A protein surface crowded with glutamates and aspartates, but interrupted by arginines and tyrosines, poses an awkward problem: a binder has to accommodate both signs of charge while making up for the water it displaces. That was the situation at this largely helical site on a DUF7660 domain-containing protein from Actinomycetes, and the binder was a nanobody. All structures and binding effects here were predicted rather than measured, and could be mistaken.

Target sequence: MELEDRAGNVRTRQDLAELLGLLAQDCAQHGDEWENPTLERYLEAMAAWVASMASLYRNRGQEPPESPSWELCARMLLAARNYE

Starting nanobody: QVQLQESGGGLVQAGGSLRLSCTASGRRLSRRAIGWFRQAPGKEREFVATVLWSGGSTDYADSVKGRFTISRDNAKNTVYLQMNSLKPEDTAVYYCAAAHRRDTRNIYAFYYWGQGTQVTVSS

Folding the sequences together gives this model.
Amino acid sequence: MELEDRAGNVRTRQDLAELLGLLAQDCAQHGDEWENPTLERYLEAMAAWVASMASLYRNRGQEPPESPSWELCARMLLAARNYE
Amino acid sequence: QVQLQESGGGLVQAGGSLRLSCTASGRRLSRRAIGWFRQAPGKEREFVATVLWSGGSTDYADSVKGRFTISRDNAKNTVYLQMNSLKPEDTAVYYCAAAHRRDTRNIYAFYYWGQGTQVTVSS
């Protein structure tokens, strides 16, 4: 199951903790496939994604979430791997 | 960034054909997957097809397999969607989108989007 598919099932803090563990493993094993595999680049990408989040949702035909959620946190963490 | 522009939409009778084009520009296109999604009024945007920019590997939604073909022309930085045997159910705005690599049909993996082109299939 792809990490993006798993993110859709993240509903609790325990689900997010599990996803973070999988994400750390993905970085260790497949980090050369990430656009942003270093801590600095990853955090910069996350900041950019959060700053652009409303338009990113609207650009794919969705309304941005009105409030934070565990799923939103999961989406942010996954996007930062490759968002520029 | 990646910029995407769709063209080729229009009105066509059921059973007919259209070819959509998506011209891409931007950094690291060779590391991208380019895909098509569509959205009918009142419905969520859904996956149609993808192609890897490098290598040409493709994937299709079940609802379009055998009728739609995605292809690319790297010299023109353009991806095509050939749509044959069109049905009224194919009526939608079609969007070109770009993701990093082709490992998913998941809309959340596509960060860059075109403006859309309308396809209307009449009976």
């Amino acid at each position: 199951m792809e990490l993006e598919d798993r993110a859709g099932n993240v509903r609790t803090r325990q689900d997010l903790a599990e996803l973070l563990g999988l994400l750390a493993q993905d970085c260790a094993q497949h980090g050369d496939e990430w656009e942003n595999p270093t801590l600095e680049r990853y955090l910069e990408a996350m900041a950019a994604w959060v700053a652009s989040m409303a338009s990113l949702y609207r650009n794919r035909g969705q309304e941005p979430p009105e409030s934070p959620s565990w799923e939103l946190c999961a989406r942010m963490l996954l996007a930062a791997r490759n968002y520029e | 960034q990646v910029q995407l522009q769709e063209s080729g939409g229009g009105l066509v009778q059921a059973g007919g054909s259209l070819r959509l084009s998506c011209t891409a520009s931007g950094r690291r296109l060779s590391r991208r997957a380019i895909g098509w999604f569509r959205q009918a009024p009142g419905k969520e945007r859904e996956f149609v097809a993808t192609v890897l920019w490098s290598g040409g590997s493709t994937d299709y939604a079940d609802s379009v397999k055998g009728r739609f073909t995605i292809s690319r022309d790297n010299a023109k930085n353009t991806v095509y969607l050939q749509m044959n045997s069109l049905k009224p159910e194919d009526t939608a705005v079609y969007y070109c989108a770009a993701a990093h690599r082709r490992d998913t049909r998941n809309i959340y993996a596509f960060y860059y989007w075109g403006q859309g082109t309308q396809v209307t299939v009449s009976s």

Numbering runs sequentially along each chain, without an antibody scheme. Each trial was made on the parent, meaning the best design up to that point.

When A33L/Y111M was introduced, the predicted complex was tighter, and both substitutions were kept. Binder position 33 in CDR1 made no consistent target contact either way. In CDR3, methionine lay against target A79, N82 and Y83 just as tyrosine had, perhaps fitting more easily because it can flex. Binder T104 also gained a hydrogen bond to target E2. This trial alone could not divide the credit.

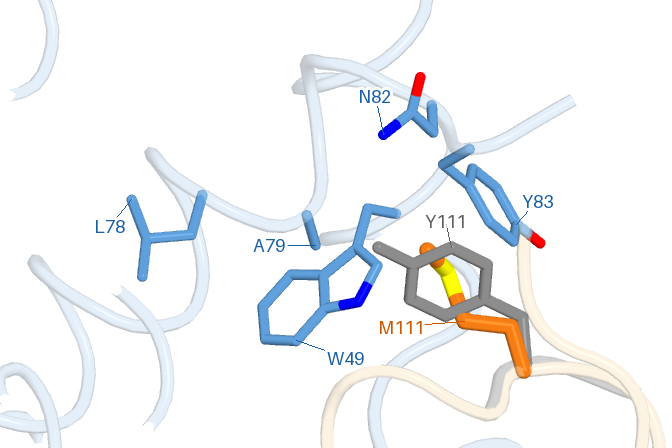
Y111M, with the old side chain in gray, the new one in orange, and target W49, L78, A79, N82 and Y83 in blue. Each close-up shows one of several predicted models, with close polar atoms joined by dashes; some don't hold up in repeat predictions, and the text doesn't count them.

In the presence of A109L/Y112S, modelled binding appeared greatly diminished. Binder A109 had rested against target E4, while Y112 only grazed target E84. The variant could not be placed reliably on the target, so crowding by the larger leucine was only a guess.

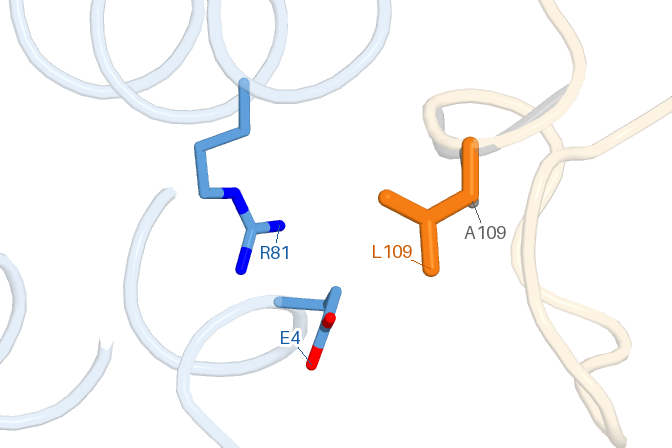
A109L beside target E4 and R81.

For the R31I variant, predicted affinity fell relative to the parent. This CDR1 arginine had formed a salt bridge with target E35, which isoleucine cannot do. Binder R32 also lost its bridge to target E84, and H100 its hydrogen bonds to target E33 and E35. New links from binder S30 to target E35 and from binder R101 to target E4 apparently did not compensate.

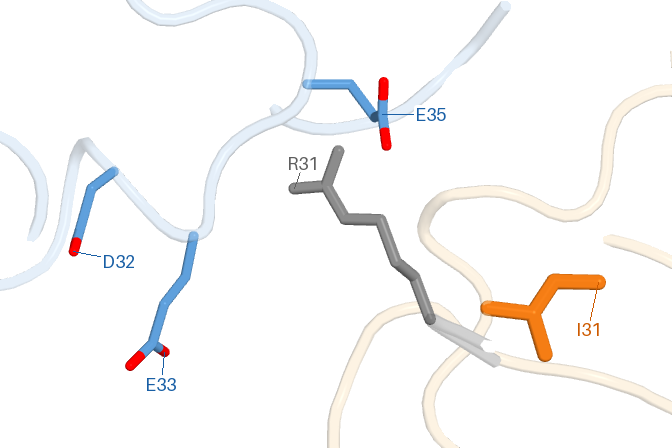
R31I with target D32, E33 and E35.

With Y112N, the computed complex was tighter, and this variant became the parent. The CDR3 tyrosine had only brushed target E84, and asparagine made no lasting contact, so direct interactions explained little. Binder R102 was no longer close to target R81, which may have eased repulsion between them.

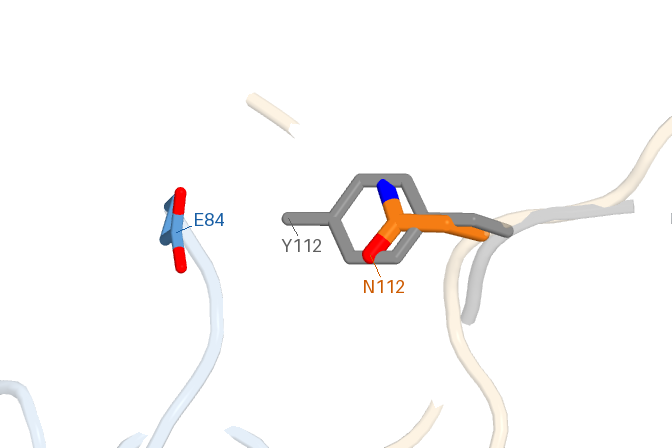
Y112N near target E84.

Y108E appeared to diminish predicted binding severely. In the parent, this CDR3 ring lay against target Y57, R60 and R75 and hydrogen bonded to target Q62. Glutamate might seem a natural partner for two arginines, but no dependable binding arrangement emerged. The patch probably needed the broad aromatic face more than an opposite charge.

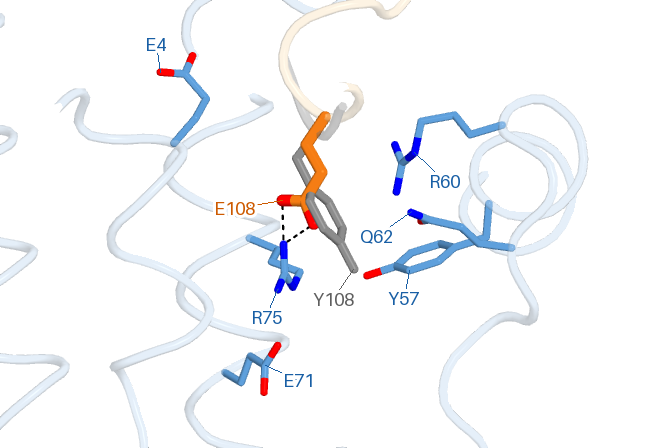
Y108E among target Y57, R60, Q62, E71 and R75.

For N106D, expected affinity fell sharply. The CDR3 asparagine had touched target E4 and hydrogen bonded to target D5. Aspartate kept the first contact but replaced the bond with a close approach of two negative charges, a likely penalty despite its nearly identical shape. The contacts of binder T104 with target E2 and binder A109 with target E4 disappeared too.

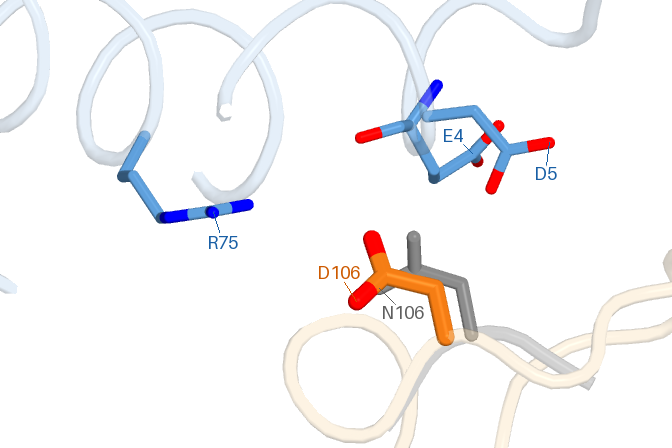
N106D with target E4, D5 and R75.

When Y108S was introduced, the modelled complex was much weaker. Serine hydrogen bonded to target R75, and binder N106 gained a bond to the backbone of target E4, but the ring's packing and its bond to target Q62 were gone. As with glutamate, a polar group seemed a poor exchange for aromatic surface.

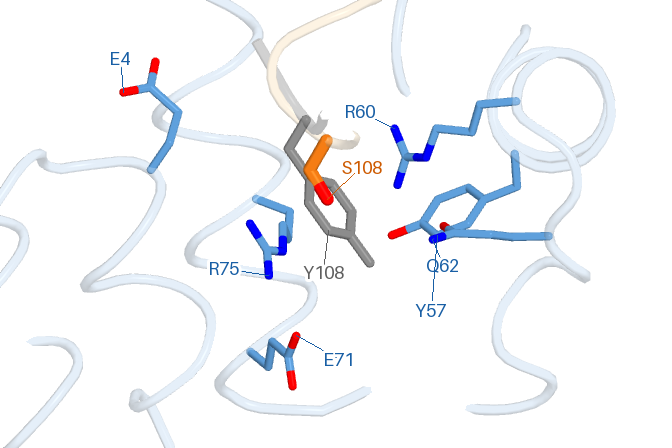
Y108S with target Y57, R60, Q62 and R75.

With the reversion M111Y, predicted binding appeared far poorer. Tyrosine still met target A79 and N82 but lacked methionine's contact with target Y83. This isolated one half of the first trial: at least in this parent, methionine was preferred, plausibly because a rigid ring could not settle into the same space.

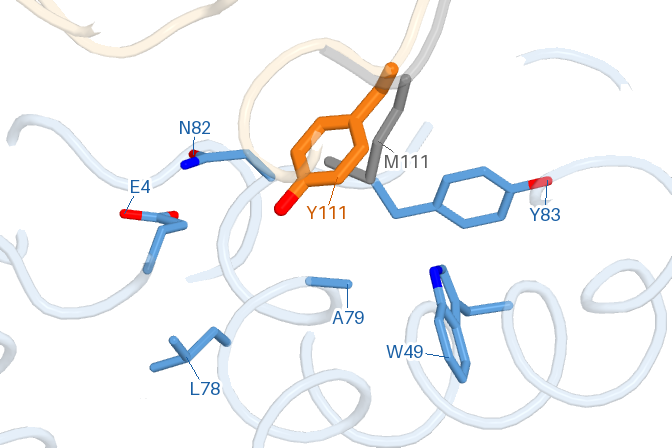
M111Y among target W49, L78, A79, N82 and Y83.

For R102S/Y108G, computed affinity dropped steeply. The pair removed a CDR3 arginine that bridged to target E33, along with the ring lying against target Y57, R60 and R75, and left the binding geometry uncertain. Earlier trials made the missing tyrosine a suspect, but the two effects could not be separated.

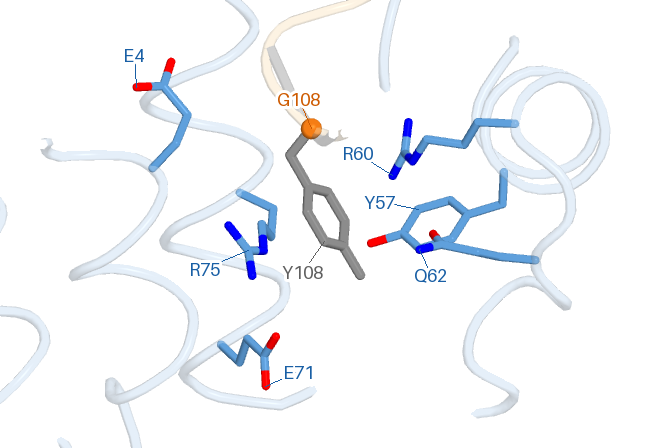
Y108G, with the variant laid onto the earlier design's pose, beside target Y57, R60, Q62 and R75.

When R102Y was introduced, the predicted complex was much weaker. The salt bridge to target E33 vanished and tyrosine found no stable partner, suggesting that positive charge was useful here. Binder Y108 also lost its hydrogen bond to target Q62, and binder R28 came close to the similarly charged target R41.

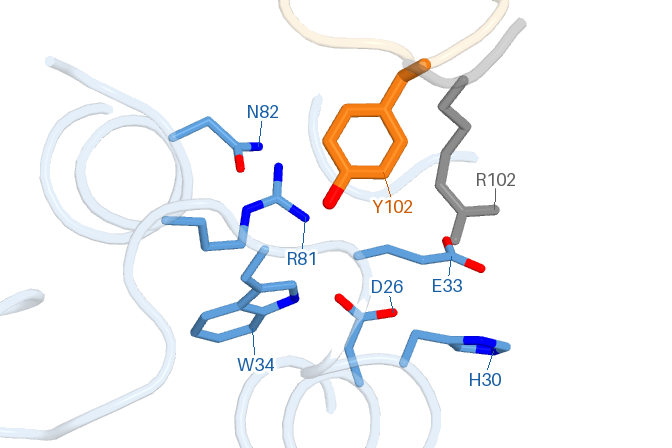
R102Y with target D26, H30, E33, W34 and R81.

In the presence of A109V, modelled binding appeared drastically reduced. Alanine's methyl group had sat against target E4, whereas the valine variant had no convincing placement. That such a modest enlargement cost so much suggested little room for a branched side chain, though a change in loop shape was also possible.

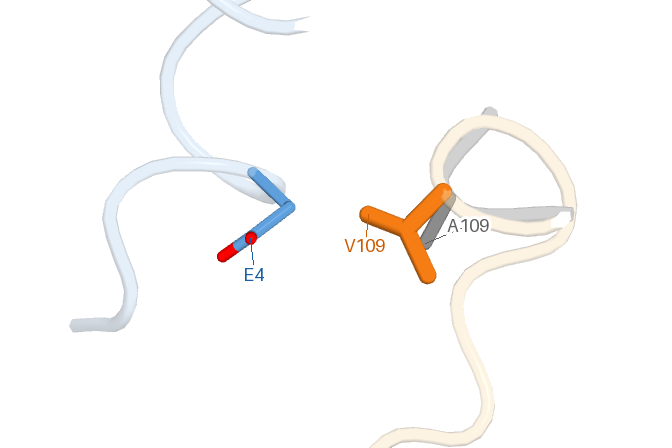
A109V next to target E4.

For L33A/M111Q, predicted affinity stayed about level, and the parent was retained. Binder position 33 again had no regular partner on the target. Glutamine kept methionine's packing against target A79 and Y83, lost that against N82, and added a hydrogen bond to the A79 backbone. A flexible, unbranched chain may therefore have mattered more than hydrophobicity, although the two substitutions could have offset each other.

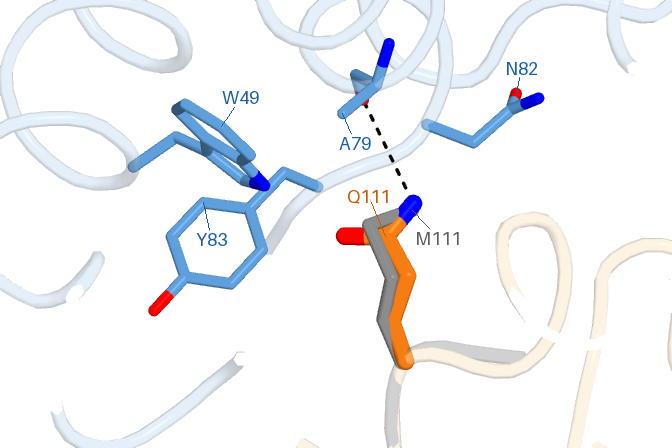
M111Q with target W49, A79, N82 and Y83.

With R32S/A109L, the computed complex was far weaker. Binder R32 had supplied a salt bridge to target E84, and A109 a contact with target E4; the variant gave no trustworthy arrangement to compare. Either substitution could have been responsible, but the result matched the other variants that enlarged A109.

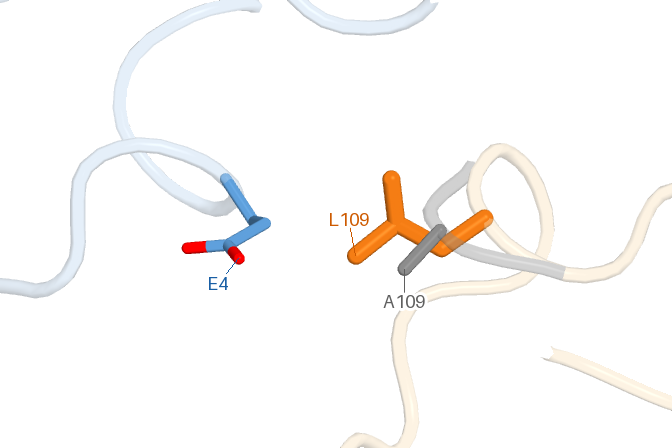
A109L beside target E4.

In the presence of S30D, predicted binding appeared enhanced, and the substitution was carried forward. Neither serine nor aspartate at this CDR1 position touched the target consistently, so the contacts did not explain the gain. An effect on the arginine-rich loop around it was conceivable.

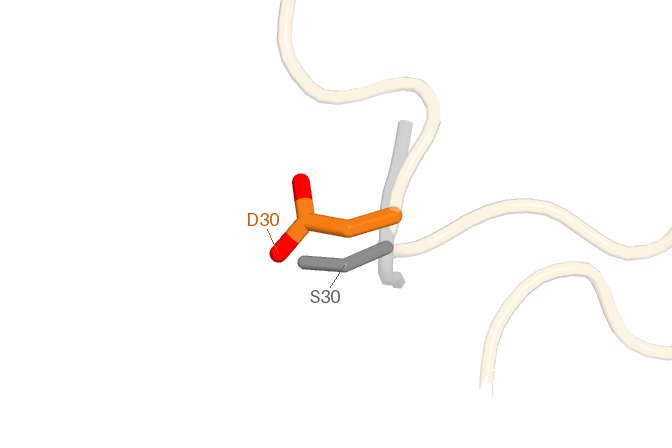
S30D, with no target residue close enough to be drawn.

For R102Y/N106G, expected affinity fell far below the parent's. Binder R102 had been near target R81 in this parent, and tyrosine removed that like-charge pairing but only skimmed target D26, E33, W34, R81 and N82. Glycine gave up the contacts of N106 with target E4 and D5. Binder T104 lost its bond to target E2, while Y108 gained packing against target Q62. Both positions had been sensitive individually, so both may have contributed.

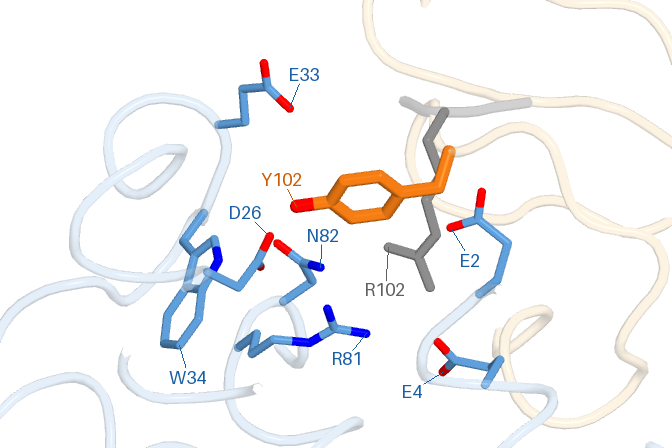
R102Y among target D26, E33, W34, R81 and N82.

When H100N/T104G was introduced, the modelled complex was tighter, and both CDR3 substitutions were kept. Asparagine preserved histidine's hydrogen bond to the backbone of target E33 and its packing against target N82, gave up contact with target E35, and added a hydrogen bond to N82. Glycine still bonded to target E2, using its backbone. Binder R31 gained backbone partners in target D32 and E33 and settled against E33, while binder Y108 lost its bond to target Q62. The smaller residues may have let the loops seat more closely, but neither was tested alone.

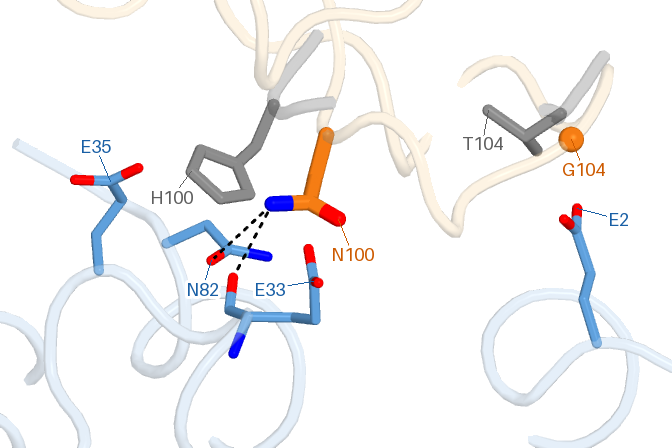
H100N/T104G with target E2, E33, E35 and N82.

The best design overall carried S30D/A33L/H100N/T104G/Y111M/Y112N. It was predicted to bind far better than the starting nanobody, and its interface was modelled with confidence.

Final nanobody: QVQLQESGGGLVQAGGSLRLSCTASGRRLDRRLIGWFRQAPGKEREFVATVLWSGGSTDYADSVKGRFTISRDNAKNTVYLQMNSLKPEDTAVYYCAAANRRDGRNIYAFMNWGQGTQVTVSS

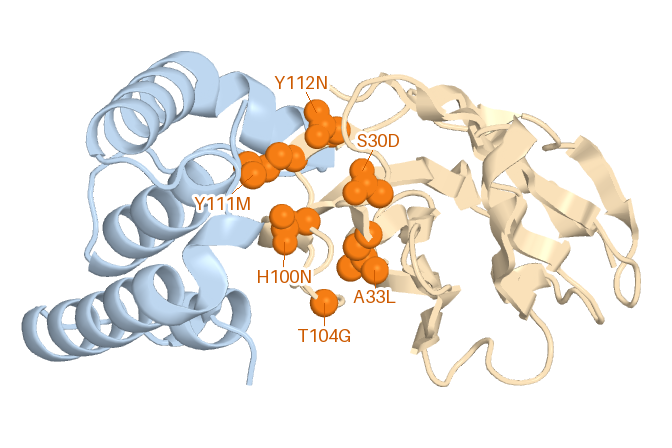
The whole final complex, with the target in pale blue, the binder in pale orange, and side chains that differ from the start as orange spheres.

Taken together, the predictions favored a binder that met the target's acidic residues with arginines. In the final model, binder R28 and R31 paired with target E35, R32 with target E84, R101 with target E33, and R102 with target D26, although only R31 and R102 were tested by single substitutions. The patch around target Y57, R60 and R75 called instead for an aromatic ring at binder position 108, with the untested binder residues R45, I107 and W113 also leaning on target R60.

Elsewhere in CDR3, the predictions favored a neutral hydrogen bond donor at 106 facing target D5, and a flexible chain such as methionine at 111 against target A79, N82 and Y83. Asparagine at 100 and glycine at 104 were favored as a pair, and asparagine was preferred to tyrosine at 112. Position 109 did best as alanine, even though it made no steady contact in the final model. The changes to avoid were removing the salt-bridging arginines, trading the ring at 108 for a small or acidic residue, placing negative charge at 106, adding bulk at 109, and restoring tyrosine at 111.